# Editing an antibody against an HTH cro/C1-type domain

The target is an HTH cro/C1-type (helix-turn-helix) domain-containing protein from Actinomycetes, or possibly one domain of it.

Target sequence: MERSEWTELRDRRMAEPGAAEAFEATRIAFELGRSVRELRERRGWSQRRLADQAGMTQSAVARFESGGTVPTIPVLERLARALGAELVVRLAPGADVA

Its site spans several helices and a connecting loop, mixing charged and nonpolar side chains. The binder is an antibody Fv.

Starting design: VH: QVQLQQSGPRLVRPSQTLSLTCAISGDSVSNTDAIWSWIRQSPSRGLEWLGRTYYSDSWQNDYAVSVKSRITVNPDTSRNQFTLQLNSVTPEDTALYYCARPPDDEAVYAFEYWGQGTLVTVSS VL: QSALTQPASVSGSPGQSITISCTGTSSDGRYFRLVTWYQQHPDKAPKVLLYYDNKRASGVSSRFSGSKSGNTASLTISGLQAEDQADYHCSSPAGDDVLVFGGGTKLTVL

Structure prediction before any mutation:
Amino acid sequence: MERSEWTELRDRRMAEPGAAEAFEATRIAFELGRSVRELRERRGWSQRRLADQAGMTQSAVARFESGGTVPTIPVLERLARALGAELVVRLAPGADVA
Amino acid sequence: QVQLQQSGPRLVRPSQTLSLTCAISGDSVSNTDAIWSWIRQSPSRGLEWLGRTYYSDSWQNDYAVSVKSRITVNPDTSRNQFTLQLNSVTPEDTALYYCARPPDDEAVYAFEYWGQGTLVTVSS
Amino acid sequence: QSALTQPASVSGSPGQSITISCTGTSSDGRYFRLVTWYQQHPDKAPKVLLYYDNKRASGVSSRFSGSKSGNTASLTISGLQAEDQADYHCSSPAGDDVLVFGGGTKLTVL
Repeated sequence: MERSEWTELRDRRMAEPGAAEAFEATRIAFELGRSVRELRERRGWSQRRLADQAGMTQSAVARFESGGTVPTIPVLERLARALGAELVVRLAPGADVA
Repeated sequence: QVQLQQSGPRLVRPSQTLSLTCAISGDSVSNTDAIWSWIRQSPSRGLEWLGRTYYSDSWQNDYAVSVKSRITVNPDTSRNQFTLQLNSVTPEDTALYYCARPPDDEAVYAFEYWGQGTLVTVSS
Repeated sequence: QSALTQPASVSGSPGQSITISCTGTSSDGRYFRLVTWYQQHPDKAPKVLLYYDNKRASGVSSRFSGSKSGNTASLTISGLQAEDQADYHCSSPAGDDVLVFGGGTKLTVL
């Protein structure tokens, strides 16, 4: 089910100018937004309460959770701290590393 | 570039209503990414956040506890401005009043844009 | 009395490093976080230096840095210069009052 939802988003975005860069940024933003939404909902928090804790507007939280923006690391750190979570960022070697 | 220009009377008598206006250029008062705030400064109290207005599904207000019973902050979309009204003023309300705005919707507790300040004296 | 405690004044000589503290109260209960620092020269509005504990605002020198440990935040100014002589204010979110400021610190450069 999650892959089907991603596939629909991918198909819409690939029809737009700059599709390659927009596709990858949109995929990452969607996955991060979903993770934040799930953590917030597990705590029983409204988007307004998360926004207050992270020093953001409610509309900014809503856009992030829906995948509408690509967040910066500082924004992610504030959201993670508000939710009692850790932000772990890692870069993996590409497949062509030989 | 966002700019904030203040206006309003500089002398108010005790028990009257203090009214100040902050005109906005380079942005819209109804911008859902913006928060419009009033802050005052006095020698005895330092900087003091008073209240804010912003649009999120509808117009929202938050006010400091110390003034909540006397303060109103209103947007004026037709003139692209927002106002402060503080009722029943006393000499303790004498201060330099600023309007201010955060840089964006991701840093709402920091104020990057400030009006020029209006010194309001409450005196007989 | 401010909800956040700052020293009334600090001083230093050009080239030195100085630190200004900002201490929250435990009765505020929860939320000594997202600390923001402002510089204010005479007759001017405050100018944001650091927000959300340690992030420098655009165009602010790397001589300004911030840290926070427990209920105390610190603004450090390295390589002190004459133009750093100003008032410095901290702020932090608060529950019922939304946002509170410290009482301010006057920095004198000798």

Binder residues are marked heavy or light and numbered sequentially along each chain; all others belong to the target. At the start, heavy D105 and heavy V108 in CDR-H3 make backbone-to-backbone hydrogen bonds with the target loop, at T57 and G55 respectively.

All structures here are modeled, so read every outcome as a prediction rather than a measurement. Each variant is built from and compared with the working design, the best one so far.

## Light R33→K

Is it correct to say that light R33→K outperforms the working design? No, it is predicted to underperform.

Light R33, in CDR-L1, hydrogen-bonds to the backbone of Q53. Lysine keeps the charge but yields no reliable pose, suggesting that arginine's reach or hydrogen-bonding geometry matters. The edit is dropped.

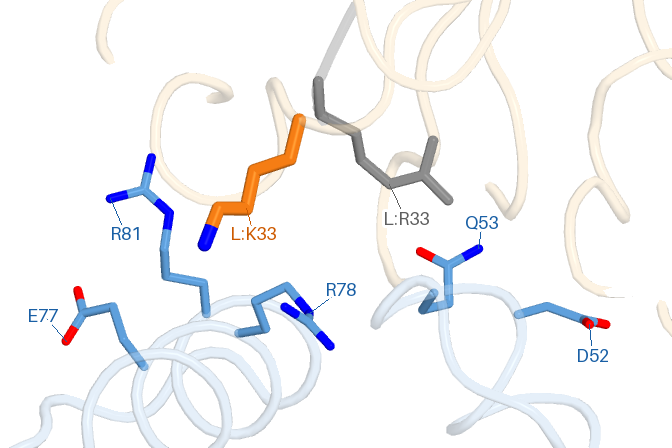
Light R33→K is shown with target D52, Q53, E77, R78 and R81, with the old side chain gray, the new one orange and target residues blue. These views use one predicted model apiece and draw its polar contacts as dashes; the text goes by what most predictions agree on, which may be fewer bonds.

## Heavy S56→D

What's the verdict on heavy S56→D? Neutral: predicted binding is unchanged.

This CDR-H2 serine only grazes R48 and Q58. Aspartate rests against Q58, while heavy E106 loses its packing with V75. The gain and loss may cancel, and serine stays.

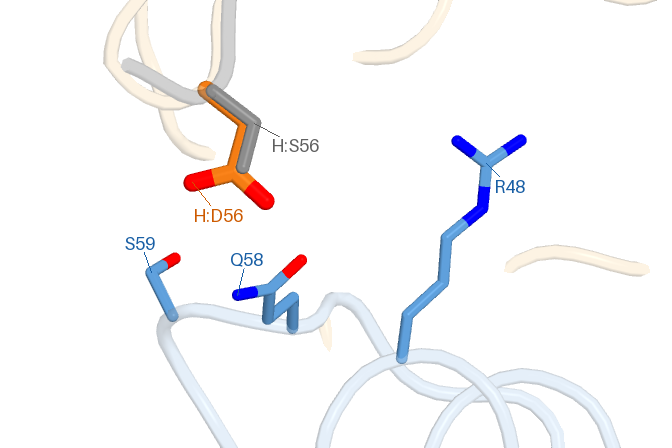
Heavy S56→D is shown with target R48, Q58 and S59.

## Heavy D33→E / heavy D57→Q / light Y52→Q

What does heavy D33→E / heavy D57→Q / light Y52→Q mean for binding? Reduced binding is predicted.

Heavy D33 in CDR-H1 forms a salt bridge with R63, and heavy D57 in CDR-H2 brushes Q58. Light Y52 in CDR-L2 hydrogen-bonds to the G55 backbone and lies against R78. The variant cannot be placed with confidence. A longer acid or a missing aromatic ring could be responsible, but the effects cannot be separated. None of the edits is kept.

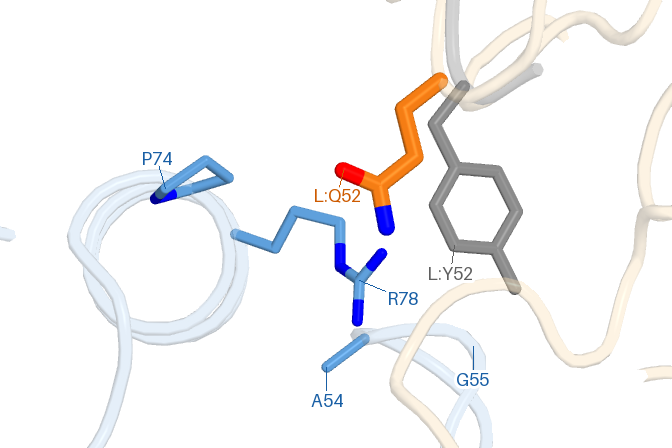
Light Y52→Q is shown with target A54, G55, P74 and R78, with the variant laid onto the earlier design's pose.

## Heavy Y109→H

Does heavy Y109→H bind better than the working design? No, it is expected to bind less well.

The CDR-H3 tyrosine hydrogen-bonds to the backbone of D52 and sits against G55. With histidine, no dependable pose emerges, perhaps because the shorter side chain cannot span the same gap. Tyrosine stays.

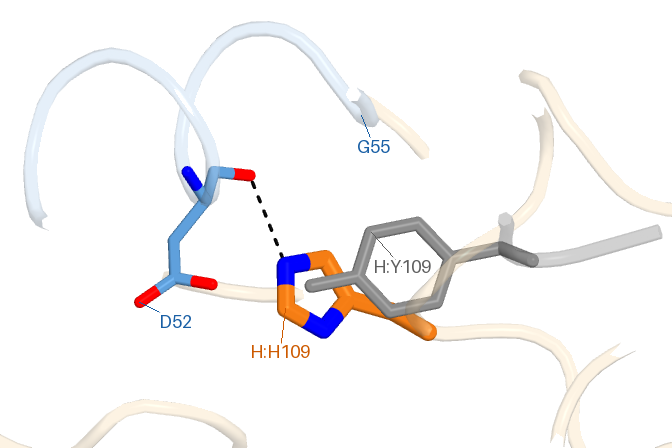
Heavy Y109→H is shown with target D52 and G55.

## Heavy D105→I

What's the verdict on heavy D105→I? Unfavorable, with weaker predicted binding.

Besides its backbone bond to T57, heavy D105 packs against T57 and A60 and forms a salt bridge with R63. Isoleucine leaves the pose uncertain. Either the lost charge or the added branched bulk could explain this, and the edit is discarded.

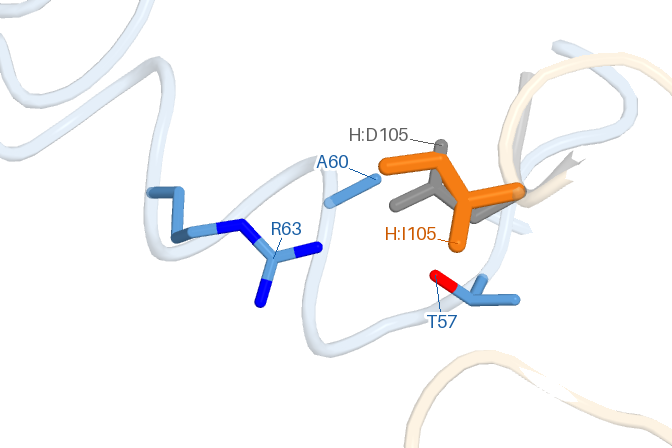
Heavy D105→I is shown with target T57, A60 and R63.

## Heavy Q60→E

What is the binding consequence of heavy Q60→E? Modeled binding is reduced.

This CDR-H2 glutamine makes only glancing contact with R48. An acid might seem a natural partner for arginine, yet the variant has no trustworthy pose. The contacts do not explain the loss, and glutamine stays.

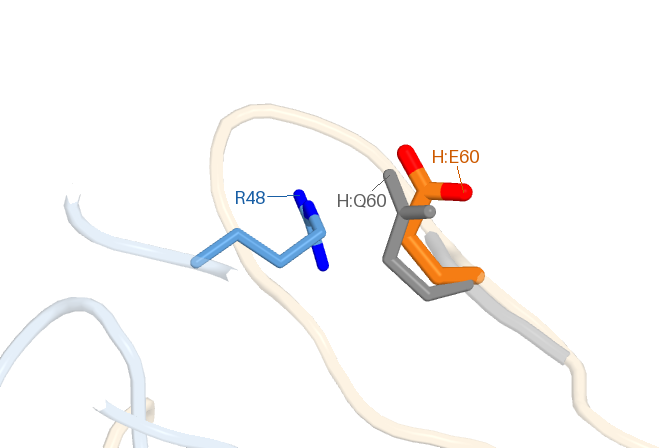
Heavy Q60→E is shown with target R48, with the variant overlaid on the earlier design's pose.

## Heavy S58→K

Is it fair to say that heavy S58→K outperforms the working design? No, predicted performance is on par.

Neither serine nor lysine at this CDR-H2 position touches the target consistently. Elsewhere, framework residue heavy D62 gains a salt bridge with R48, without evident benefit. The edit is not kept.

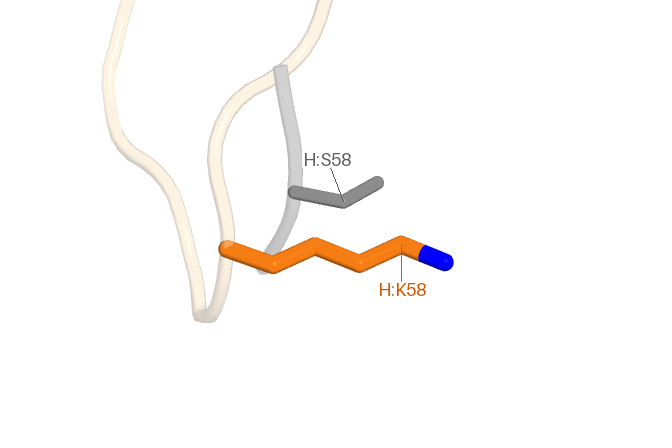
Heavy S58→K is shown with no target residue near enough to draw.

## Heavy D105→K

What's the verdict on heavy D105→K? Neutral, with computed binding about the same.

Lysine keeps the backbone bond to T57 and the packing with T57 and A60, but puts a positive charge beside R63. The bridge from heavy D62 to R48 appears again and may compensate. Even so, tolerating a charge reversal suggests that the acid is dispensable. Aspartate stays in the working design.

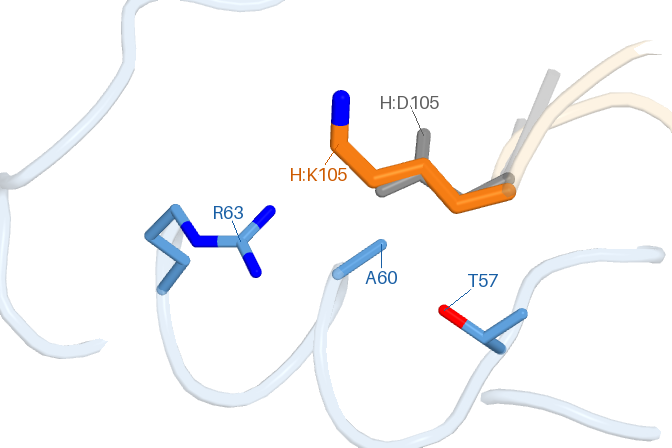
Heavy D105→K is shown with target T57, A60 and R63.

## Heavy D105→L

How does heavy D105→L affect binding? It reduces predicted binding.

Aspartate's contacts with T57, A60 and R63 give way to an unresolved pose. Since lysine is tolerated, losing the acid is an unlikely explanation on its own. Leucine and isoleucine are both branched and nonpolar, and may fit poorly where a flexible lysine can bend toward water. The edit is dropped.

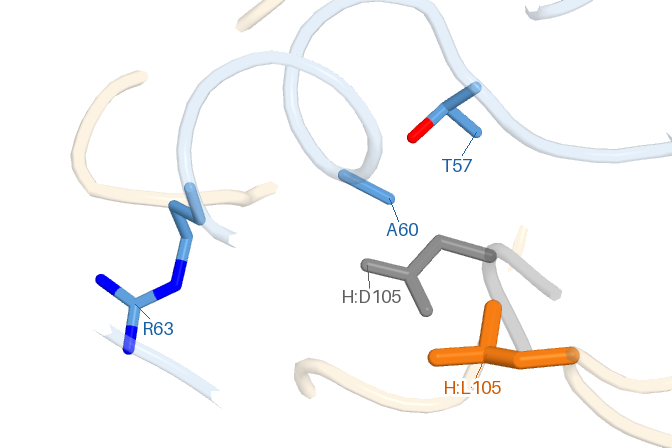
Heavy D105→L is shown with target T57, A60 and R63.

## Heavy E106→V

Does heavy E106→V outperform the working design? Yes, it is predicted to bind better.

This CDR-H3 glutamate packs against V75 and has a backbone hydrogen bond to R78. Valine keeps both and adds packing with M56, so a nonpolar side chain probably suits this patch better than a charged one. Heavy D62 also bridges to R48, though it does so in neutral variants too. The edit enters the working design.

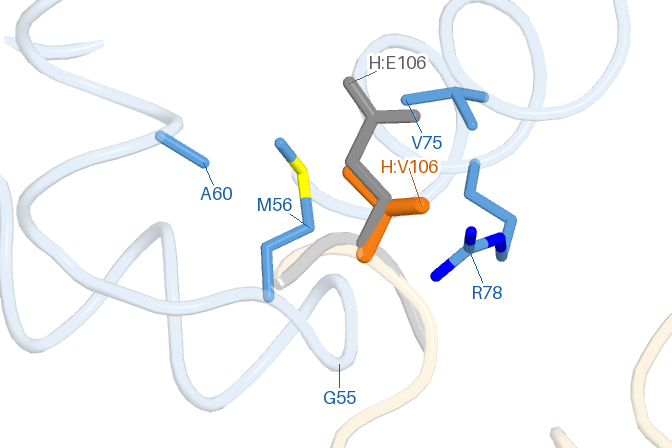
Heavy E106→V is shown with target G55, M56, A60, V75 and R78.

## Light L34→D

What's the verdict on light L34→D? Strongly unfavorable, with much weaker predicted binding.

In the working design, this CDR-L1 leucine leans against R78. Aspartate could in principle pair with arginine, but no credible pose results. The position probably needs nonpolar surface, and partly burying a short acid is costly. Leucine stays.

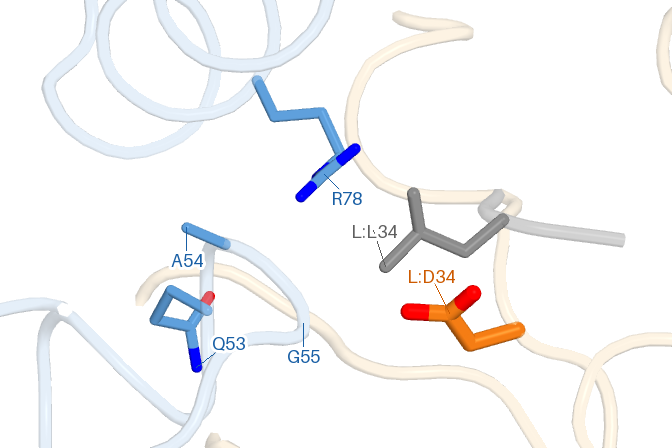
Light L34→D is shown with target Q53, A54, G55 and R78.

## Heavy Y54→E / light G95→S / light D97→N

What does heavy Y54→E / light G95→S / light D97→N mean for binding? Enhanced binding is predicted.

In CDR-H2, the hydrogen bond from heavy Y54 to R48 becomes a salt bridge from glutamate. The two CDR-L3 positions have no steady target contact before or after. The new charge pair is a plausible cause, but no variant isolates it, and the light edits could act indirectly. All three are carried forward.

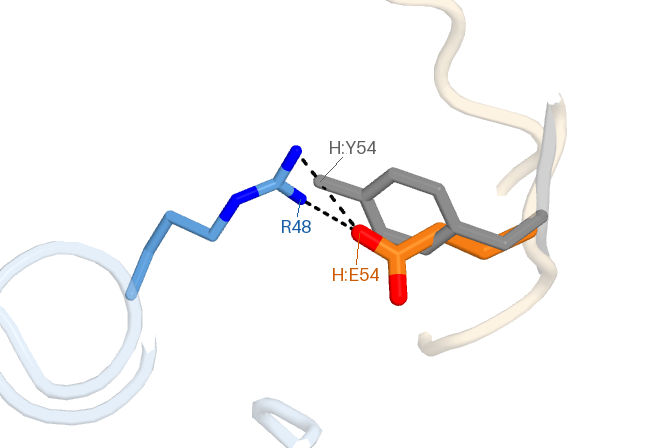
Heavy Y54→E is shown with target R48.

## Heavy R52→Q

Is heavy R52→Q an improvement on the working design? No, it is predicted to bind far worse.

Heavy R52, in CDR-H2, sits near the like-charged R48 but forms a salt bridge with target D52. Glutamine removes the charge, and the complex has no reliable pose. The bridge appears to be worth much more than relief from the repulsion, and arginine stays.

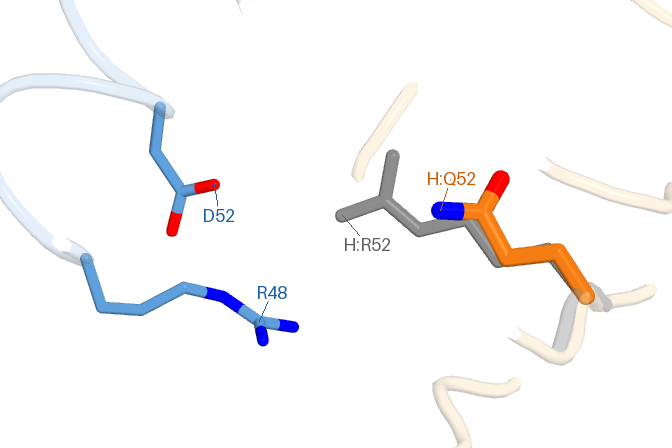
Heavy R52→Q is shown with target R48 and D52, with the variant laid onto the earlier design's pose.

## Heavy S56→L

What's the verdict on heavy S56→L? Neutral: modeled binding is unchanged.

Serine now skims Q58 and S59, and leucine packs against both. As with aspartate here, closer contact brings no clear gain, perhaps because these polar residues offer little reward for being covered. The edit is not kept.

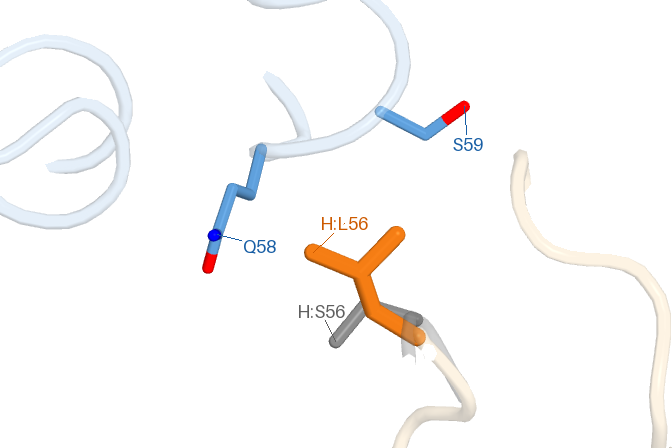
Heavy S56→L is shown with target Q58 and S59.

## Heavy D105→A

What is the binding consequence of heavy D105→A? Predicted binding is enhanced.

Alanine keeps the backbone bond and packing with T57 while giving up A60 and the R63 salt bridge. Elsewhere, heavy Y109 gains packing with D52, and light L34 regains its contact with R78. A small side chain may let neighboring loops settle closer. That fits the losses with branched residues and the tolerance of flexible lysine, although those edits are made on an earlier design. Alanine is carried forward.

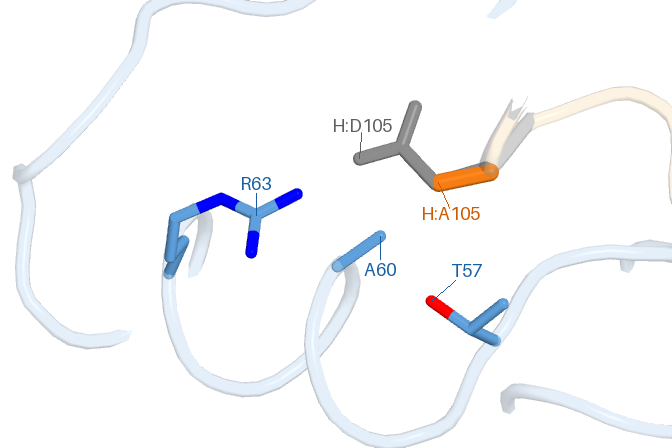
Heavy D105→A is shown with target T57, A60 and R63.

## Heavy V106→F

Does heavy V106→F outperform the working design? No, computed performance is on par.

By now, valine packs against M56, F64 and V75, with its backbone hydrogen bond to R78 intact. Phenylalanine keeps these and also reaches A60. Light Y52 gains packing with G55, while light L34 loses it with R78. The larger ring seems to trade contacts without net gain, and valine stays.

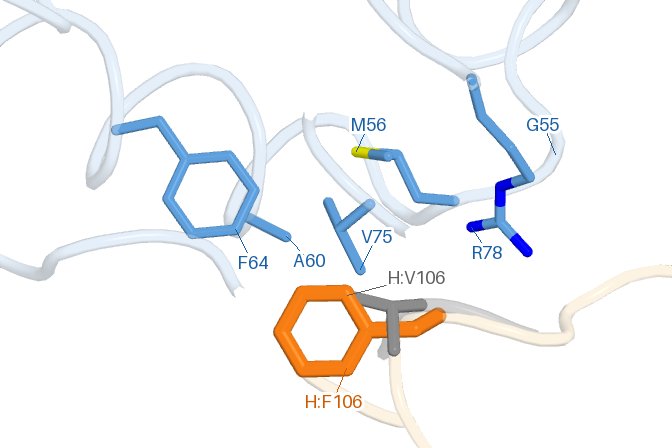
Heavy V106→F is shown with target G55, M56, A60, F64, V75 and R78.

## Heavy Y54→E / heavy D105→A / heavy E106→V / light G95→S / light D97→N

The best design overall carries these five edits. It is predicted to bind far better than the start, with moderate confidence in the modeled interface.

Final design: VH: QVQLQQSGPRLVRPSQTLSLTCAISGDSVSNTDAIWSWIRQSPSRGLEWLGRTEYSDSWQNDYAVSVKSRITVNPDTSRNQFTLQLNSVTPEDTALYYCARPPDAVAVYAFEYWGQGTLVTVSS VL: QSALTQPASVSGSPGQSITISCTGTSSDGRYFRLVTWYQQHPDKAPKVLLYYDNKRASGVSSRFSGSKSGNTASLTISGLQAEDQADYHCSSPASDNVLVFGGGTKLTVL

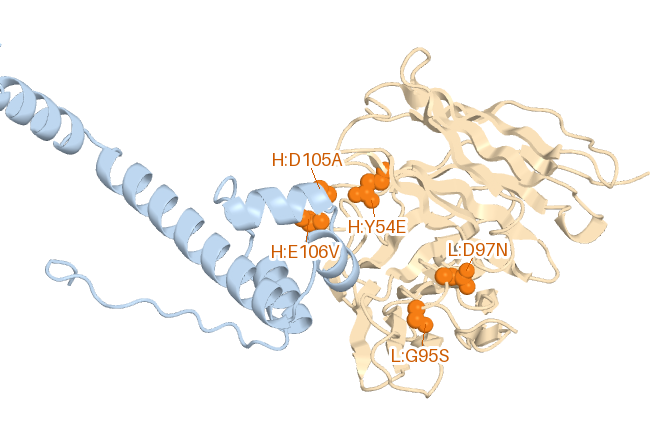
The whole final complex is shown with the target pale blue, the binder pale orange and side chains that differ from the start as orange spheres.

## What this target wants from a binder

The predictions favor a CDR-H3 that pairs its backbone with the target's G55–T57 loop through heavy positions 105 and 108. They prefer a small side chain at heavy 105 and a nonpolar one at heavy 106, facing M56, F64 and V75, where valine is enough.

Around that core, they favor keeping heavy Y109 and light Y52 for hydrogen bonds to the target backbone, light R33 beside Q53, and light L34 against R78. Heavy R52 supplies an important positive partner for target D52. The acids heavy D33 and heavy D62 pair with R63 and R48, and heavy Q60 hydrogen-bonds to R48. Glutamate at heavy 54 is less certain, since it arrives with other edits and its salt bridge is not among the final contacts.

The predictions argue against bulky branched residues at heavy 105, acids at light 34 or heavy 60, and glutamine at heavy 52. Even mild swaps, such as lysine at light 33 or histidine at heavy 109, weaken modeled binding, while extra contact at heavy 56 earns nothing clear.